Engineer: The target is a DUF3574 domain-containing protein from Alphaproteobacteria.

Target sequence: MRTLGALAVLLALSACATVEGGAACAPGSQAGTTAELYFGRNIGDRPGVTDAEWRAFLDEEVTPRFPDGLTVIDAAGQWRSRESGSIQREASKVLVIVLPGGADDRAHLDAVREAYRRRFRQEAVMLVQRPACIAF

Starting minibinder: MKFKKLAEIEEEIGDIKINKWLYKDDEGLLEIIIKFEPLKGGEPPVENRALEDENGNFEYFIPKGVLGLSPEEDKKIMIKIFKDALKELEEKIQ

In silico complex, binder last:
């Protein structure tokens, strides 16, 4: 289907298939949740977060909370500052975690975000969570 | 958030290059950064941070094994190094 949004209004026959809760995963996969955390490495105009500092943060704050596994991706981020209106660019790390599914998952994600914000004087750590079908 | 660099010191002791920085944030709180860079052996630099809170106390972020001693001994020694570095850096502001 073509452009977003407009066509759902027109026809009962072309119902957009909305997958709501209970969507089945293919055989061999299990329903779960992934999380992505985006860590900027600039600290204003002073020396930024180094690979050594990132590794220390990972070992001290992330691994204890998510010991079953994680993936780190080197990235470059860009956004417009709401304060200055200028484009900000920085090296970043993206942390990808298949969540264990426990009641503490969100509290652990928030603790990791707050630890990074405080240690490296960051304004925010973006979190994206998505449902997923996961196979090992 | 804006940070003002107040002072910096670069020195070499043996085969280690040491950088020290003093910053002030826009709330007036200090941050001290001390970087050790081995000049031989190809090991990566290690950075340590001390962050002032609103009560004037410092919280220290010291990677495990920075000095090669126990975690408790490394932390104790690094806190002294940070305190000495602060005095040294403050004198350089003037």
């Amino acid at each position: 289907m073509r452009t977003l949004g407009a066509l759902a209004v027109l026809l009962a026959l072309s119902a957009c298939a909305t997958v709501e809760g209970g969507a089945a995963c293919a055989p061999g996969s299990q329903a779960g949740t992934t999380a992505e955390l985006y860590f900027g490495r600039n600290i204003g105009d002073r020396p930024g977060v180094t690979d050594a500092e990132w590794r220390a943060f990972l070992d001290e704050e992330v691994t204890p909370r998510f010991p079953d596994g994680l993936t780190v991706i080197d990235a470059a981020g860009q956004w417009r500052s709401r304060e200055s209106g200028s484009i900000q660019r920085e090296a970043s790390k993206v942390l990808v975690i298949v969540l264990p599914g426990g009641a503490d998952d969100r509290a652990h994600l928030d603790a990791v975000r707050e630890a990074y914000r405080r240690r490296f004087r960051q304004e925010a750590v973006m979190l994206v969570q998505r449902p997923a079908c996961i196979a090992f | 958030m804006k940070f003002k660099k107040l002072a910096e010191i670069e020195e070499e002791i043996g085969d280690i290059k040491i950088n020290k920085w003093l910053y002030k944030d826009d709330e007036g709180l200090l941050e001290i950064i001390i970087k050790f860079e081995p000049l031989k052996g190809g090991e990566p630099p290690v950075e340590n941070r001390a962050l002032e809170d609103e009560n004037g106390n410092f919280e220290y972020f010291i990677p495990k094994g920075v000095l090669g001693l126990s975690p408790e001994e490394d932390k104790k020694i690094m806190i002294k190094i940070f305190k000495d570095a602060l005095k040294e850096l403050e004198e350089k502001i003037q």

Analyst: The structures and the effect of every edit are computational predictions, not measurements.

Engineer: The first round is E47R, on the binder's fourth strand. What does reversing the charge do?

Analyst: The starting binder has no reliable placement on the target, so E47 has no contacts to assign. The edit is predicted to be neutral. Placement remains uncertain, and the starting design stays as the baseline.

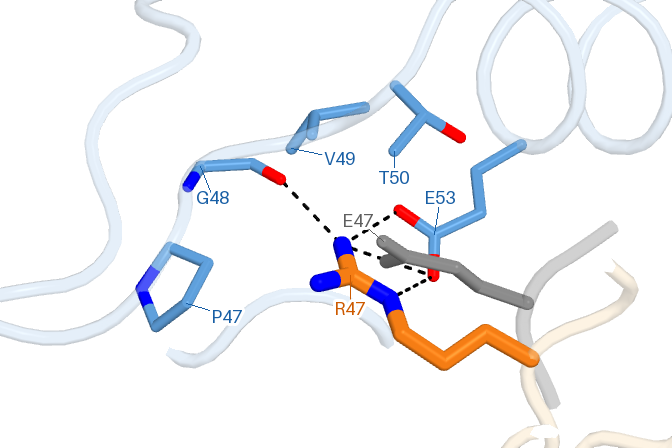
Binder edit E47R, with the old side chain gray, the new one orange, and target P47, G48, V49, T50 and E53 blue. The close-ups each come from a single predicted structure, whose polar contacts are dashed; only those that persist from model to model count as bonds in the text.

Engineer: And E59M, on the binder's fifth strand?

Analyst: E59 has no known partner either. Predicted binding is weaker, so the edit is dropped. Neither version docks convincingly, leaving no contacts to explain why.

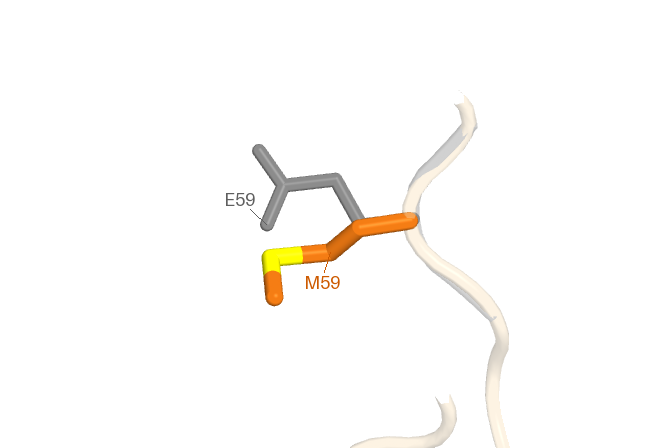
E59M, with the old binder laid onto the new pose and no target residue near enough to draw.

Engineer: What about F61K, on the same strand?

Analyst: It swaps an aromatic ring, its contacts unknown, for a positive charge. The edit is predicted to be deleterious, and F61 stays. With the binder still unplaced, the cause is unclear.

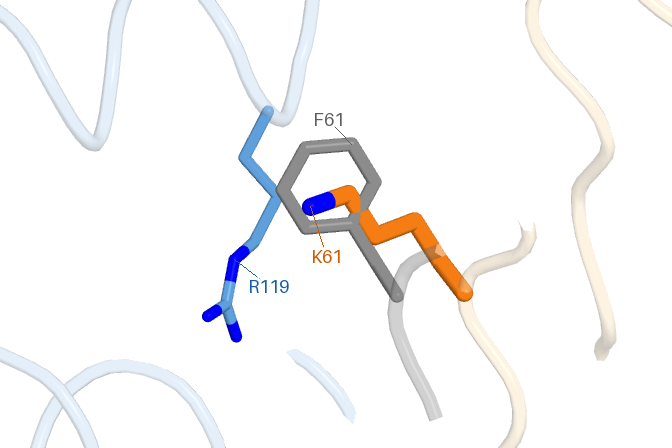
F61K, shown with target R119.

Engineer: What happens with F3D, in the loop near the binder's N-terminus?

Analyst: F3 has no dependable contacts. The modelled interface improves, and this becomes the baseline. The binder now takes a defined position, with D3 lying against target R46 in a salt bridge. That charge pair probably helps anchor it.

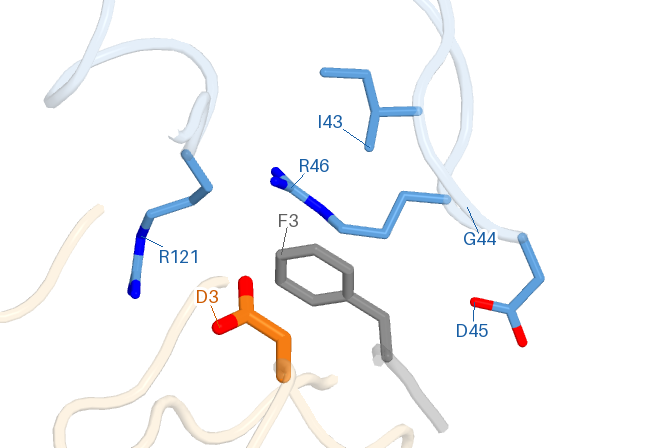
F3D, shown with target I43, G44, D45, R46 and R121.

Engineer: How does R49E fare, on the binder's fourth strand?

Analyst: R49 hydrogen-bonds to the target backbone at P47 and G48, pairs with target E53 and rests on F120, despite the nearby positive charge of target R46. Predicted binding is far weaker with glutamate, so R49 stays. The variant loses its defined position, plausibly because glutamate cannot donate those hydrogen bonds and would repel target E53.

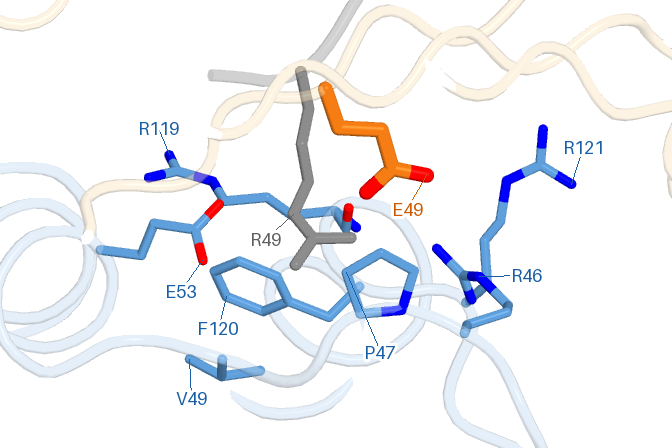
R49E laid onto the earlier pose, with target R46, P47, E53 and F120.

Engineer: And E59Y in the binder?

Analyst: In this baseline, E59 forms a salt bridge with target R118. The modelled interface deteriorates sharply, and the edit is discarded. No reliable docking remains, suggesting that an aromatic ring cannot stand in for the negative charge.

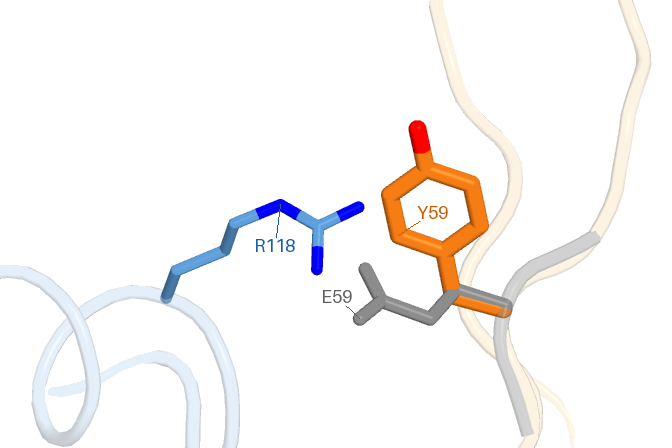
E59Y laid onto the earlier pose, with target R118.

Engineer: What does D3Y do in the binder's N-terminal loop?

Analyst: D3 is paired with target R46. Tyrosine is predicted to weaken binding greatly, so D3 is kept. Placement becomes uncertain, as it is with phenylalanine here, which points to the carboxylate as the useful feature.

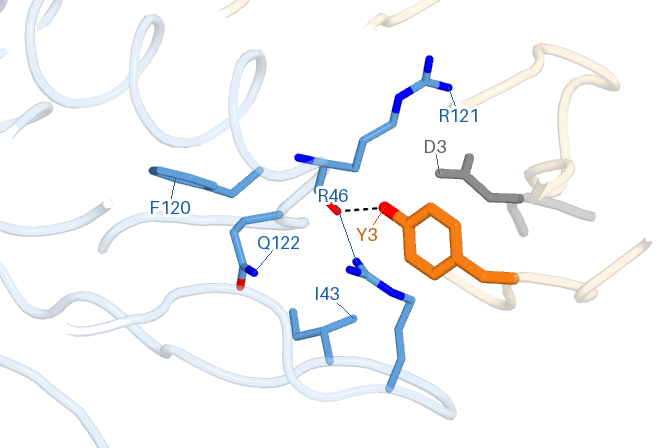
D3Y, shown with target I43, R46, F120, R121 and Q122.

Engineer: Binder edit R49K keeps the positive charge. What is the result?

Analyst: The arginine it replaces links the target's backbone, E53 and F120. The edit is predicted to be strongly deleterious and is dropped. The binder no longer settles on the target, so charge alone seems insufficient. Lysine lacks arginine's flat guanidinium group, which can donate hydrogen bonds in several directions.

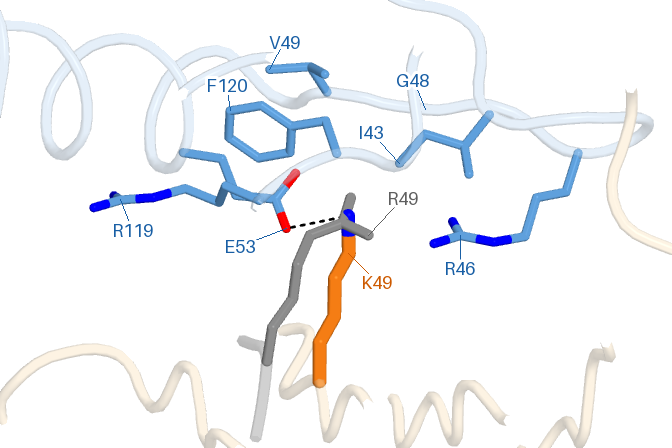
R49K, shown with target R46, G48, E53 and F120.

Engineer: What about F61L, on the binder's fifth strand?

Analyst: F61 lies against target R119. With leucine, predicted binding is much weaker, and F61 remains. The variant has no clear placement. A flat ring may suit the arginine, through stacking or cation–pi attraction, in a way leucine cannot.

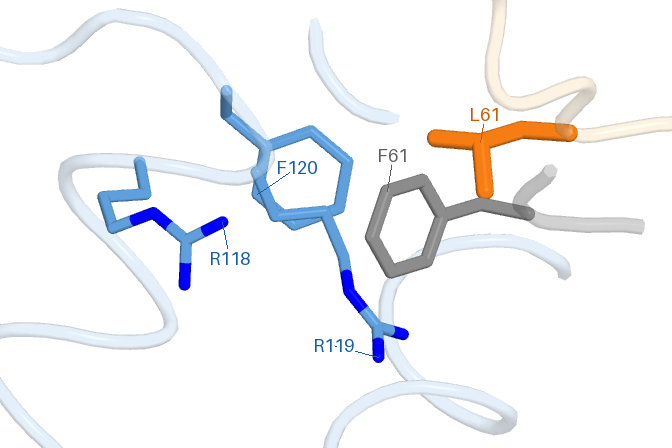
F61L, shown with target R118, R119 and F120.

Engineer: And E59N, on that same strand?

Analyst: This replaces the partner of target R118 with a shorter, uncharged polar residue. It is predicted to weaken binding severely and is set aside. Docking is again unresolved, as with tyrosine, probably because both give up the salt bridge.

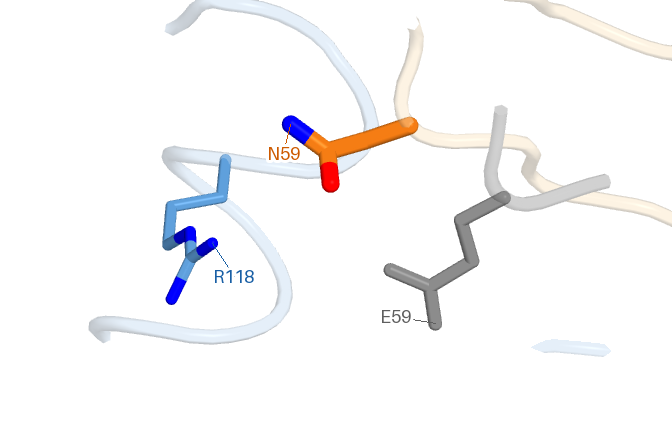
E59N, shown with target R118.

Engineer: How about N48S, on the binder's fourth strand?

Analyst: N48 makes no consistent contact with the target. The modelled interface improves greatly, and N48S joins F3D in the baseline. Serine only grazes target E53, which does not explain so large a gain. An effect on the strand's local shape is one possibility.

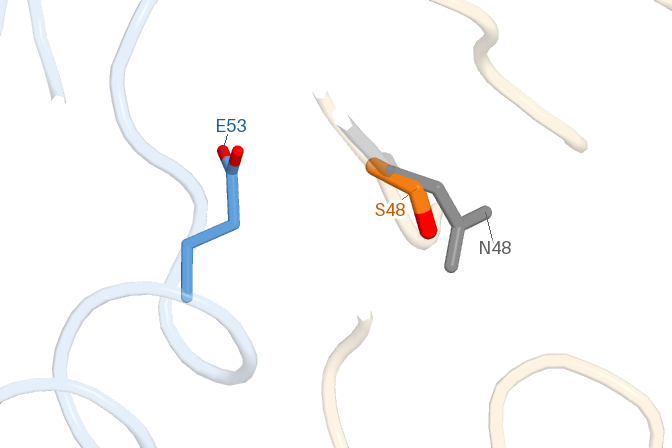
N48S, shown with target E53.

Engineer: What does E31F do, on the binder's third strand?

Analyst: E31 forms a salt bridge with target R46 and leans on target R121. Predicted binding is weaker, so E31 stays. Phenylalanine still touches R121, and binder L51 now reaches it too, but that packing apparently cannot make up for the lost charge pair.

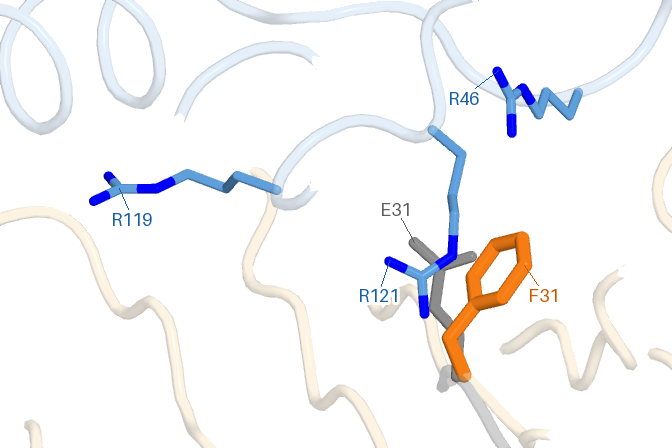
E31F, shown with target R46, R119 and R121.

Engineer: And E47A, on the binder's fourth strand?

Analyst: E47 now sits against target T50 and E53, putting negative charges close together. Predicted binding is far stronger with alanine, which enters the baseline. A47 makes a backbone hydrogen bond to target T50 and still touches E53. Relieving the repulsion likely lets the strand settle. E47R also removes the acid, but its neutral result comes from a binder with no settled position.

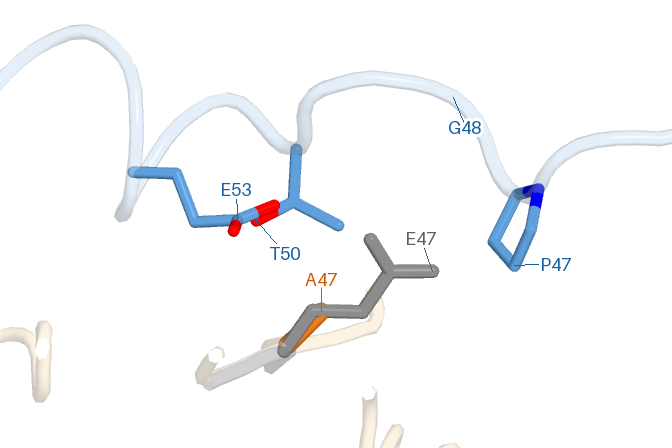
E47A, shown with target P47, G48, T50 and E53.

Engineer: What happens with R49I in the binder?

Analyst: Here R49 hydrogen-bonds to the backbone of target G48, pairs with E53 and rests on F120. The modelled interface deteriorates badly, and arginine is retained. The variant cannot be placed reliably. Taken with glutamate and lysine, this suggests the site needs arginine's combination of reach, charge and hydrogen bonding.

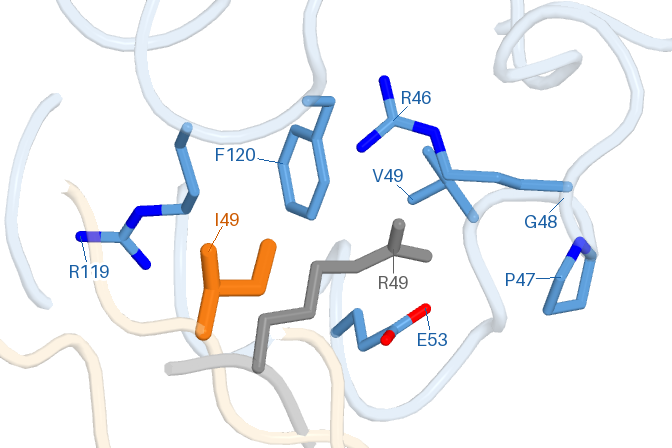
R49I, shown with target R46, G48, E53 and F120.

Engineer: How does Y23R fare, on the binder's second strand?

Analyst: Y23 lies against target R46 and P47. The edit is predicted to be neutral, leaving the baseline unchanged. R23 gains a salt bridge to target D45 but sits against the like-charged R46, while binder D3 loses a salt bridge to target R121. Gains and losses may roughly cancel.

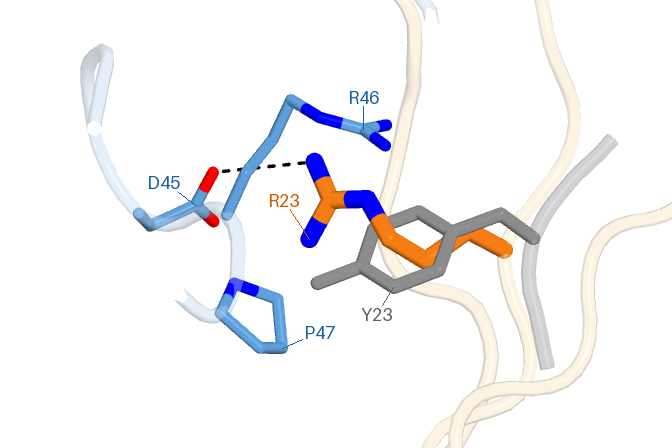
Y23R, shown with target D45, R46 and P47.

Engineer: And P45L, in the loop before the binder's fourth strand?

Analyst: P45 only brushes target T50. The edit is predicted to be highly deleterious, so proline stays. Leucine touches T50 just as lightly, and binder P63 gains contact with target A56. However, binder V46 leaves target A52, and binder A47 loses its hydrogen bond to T50. Proline's rigidity probably holds the neighbouring strand in position.

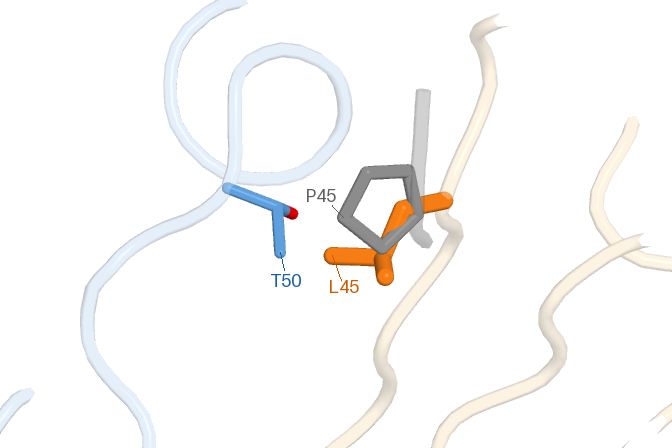
P45L, shown with target T50.

Engineer: Which design is best overall?

Analyst: It is F3D+E47A+N48S, with a confidently modelled interface and far stronger predicted binding than the start.

Final sequence: MKDKKLAEIEEEIGDIKINKWLYKDDEGLLEIIIKFEPLKGGEPPVASRALEDENGNFEYFIPKGVLGLSPEEDKKIMIKIFKDALKELEEKIQ

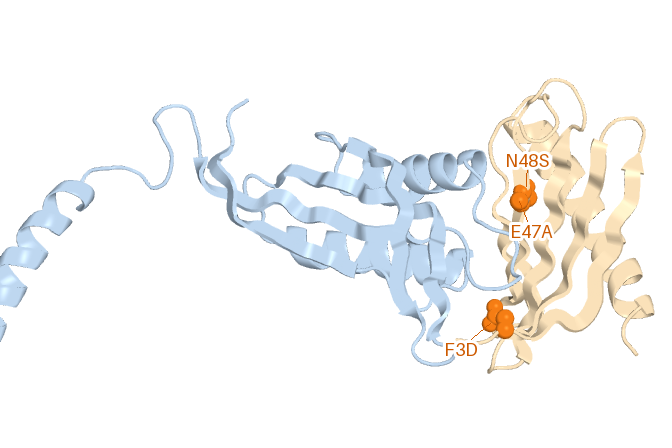
The final complex, with the target pale blue, the binder pale orange and side chains that differ from the start as orange spheres.

Engineer: So what does this target want from a binder?

Analyst: The predictions favor acids facing its arginines: binder D3 with target R46 and R121, E31 with R46, and E59 with R118. They also favor arginine at binder position 49, reaching target G48, E53 and F120, and an aromatic ring at 61 against target R119. Small, uncharged residues suit binder positions 47 and 48, with proline at 45.

In the model, binder W21, Y23 and I33 also cover target P47, binder D25 pairs with target R121, and binder L51 rests on target R118 and R119, though of these only Y23 is varied.

The predictions argue against placing an acid beside target E53, trading the paired acids for uncharged residues, or assuming that conservative edits such as R49K and F61L are harmless.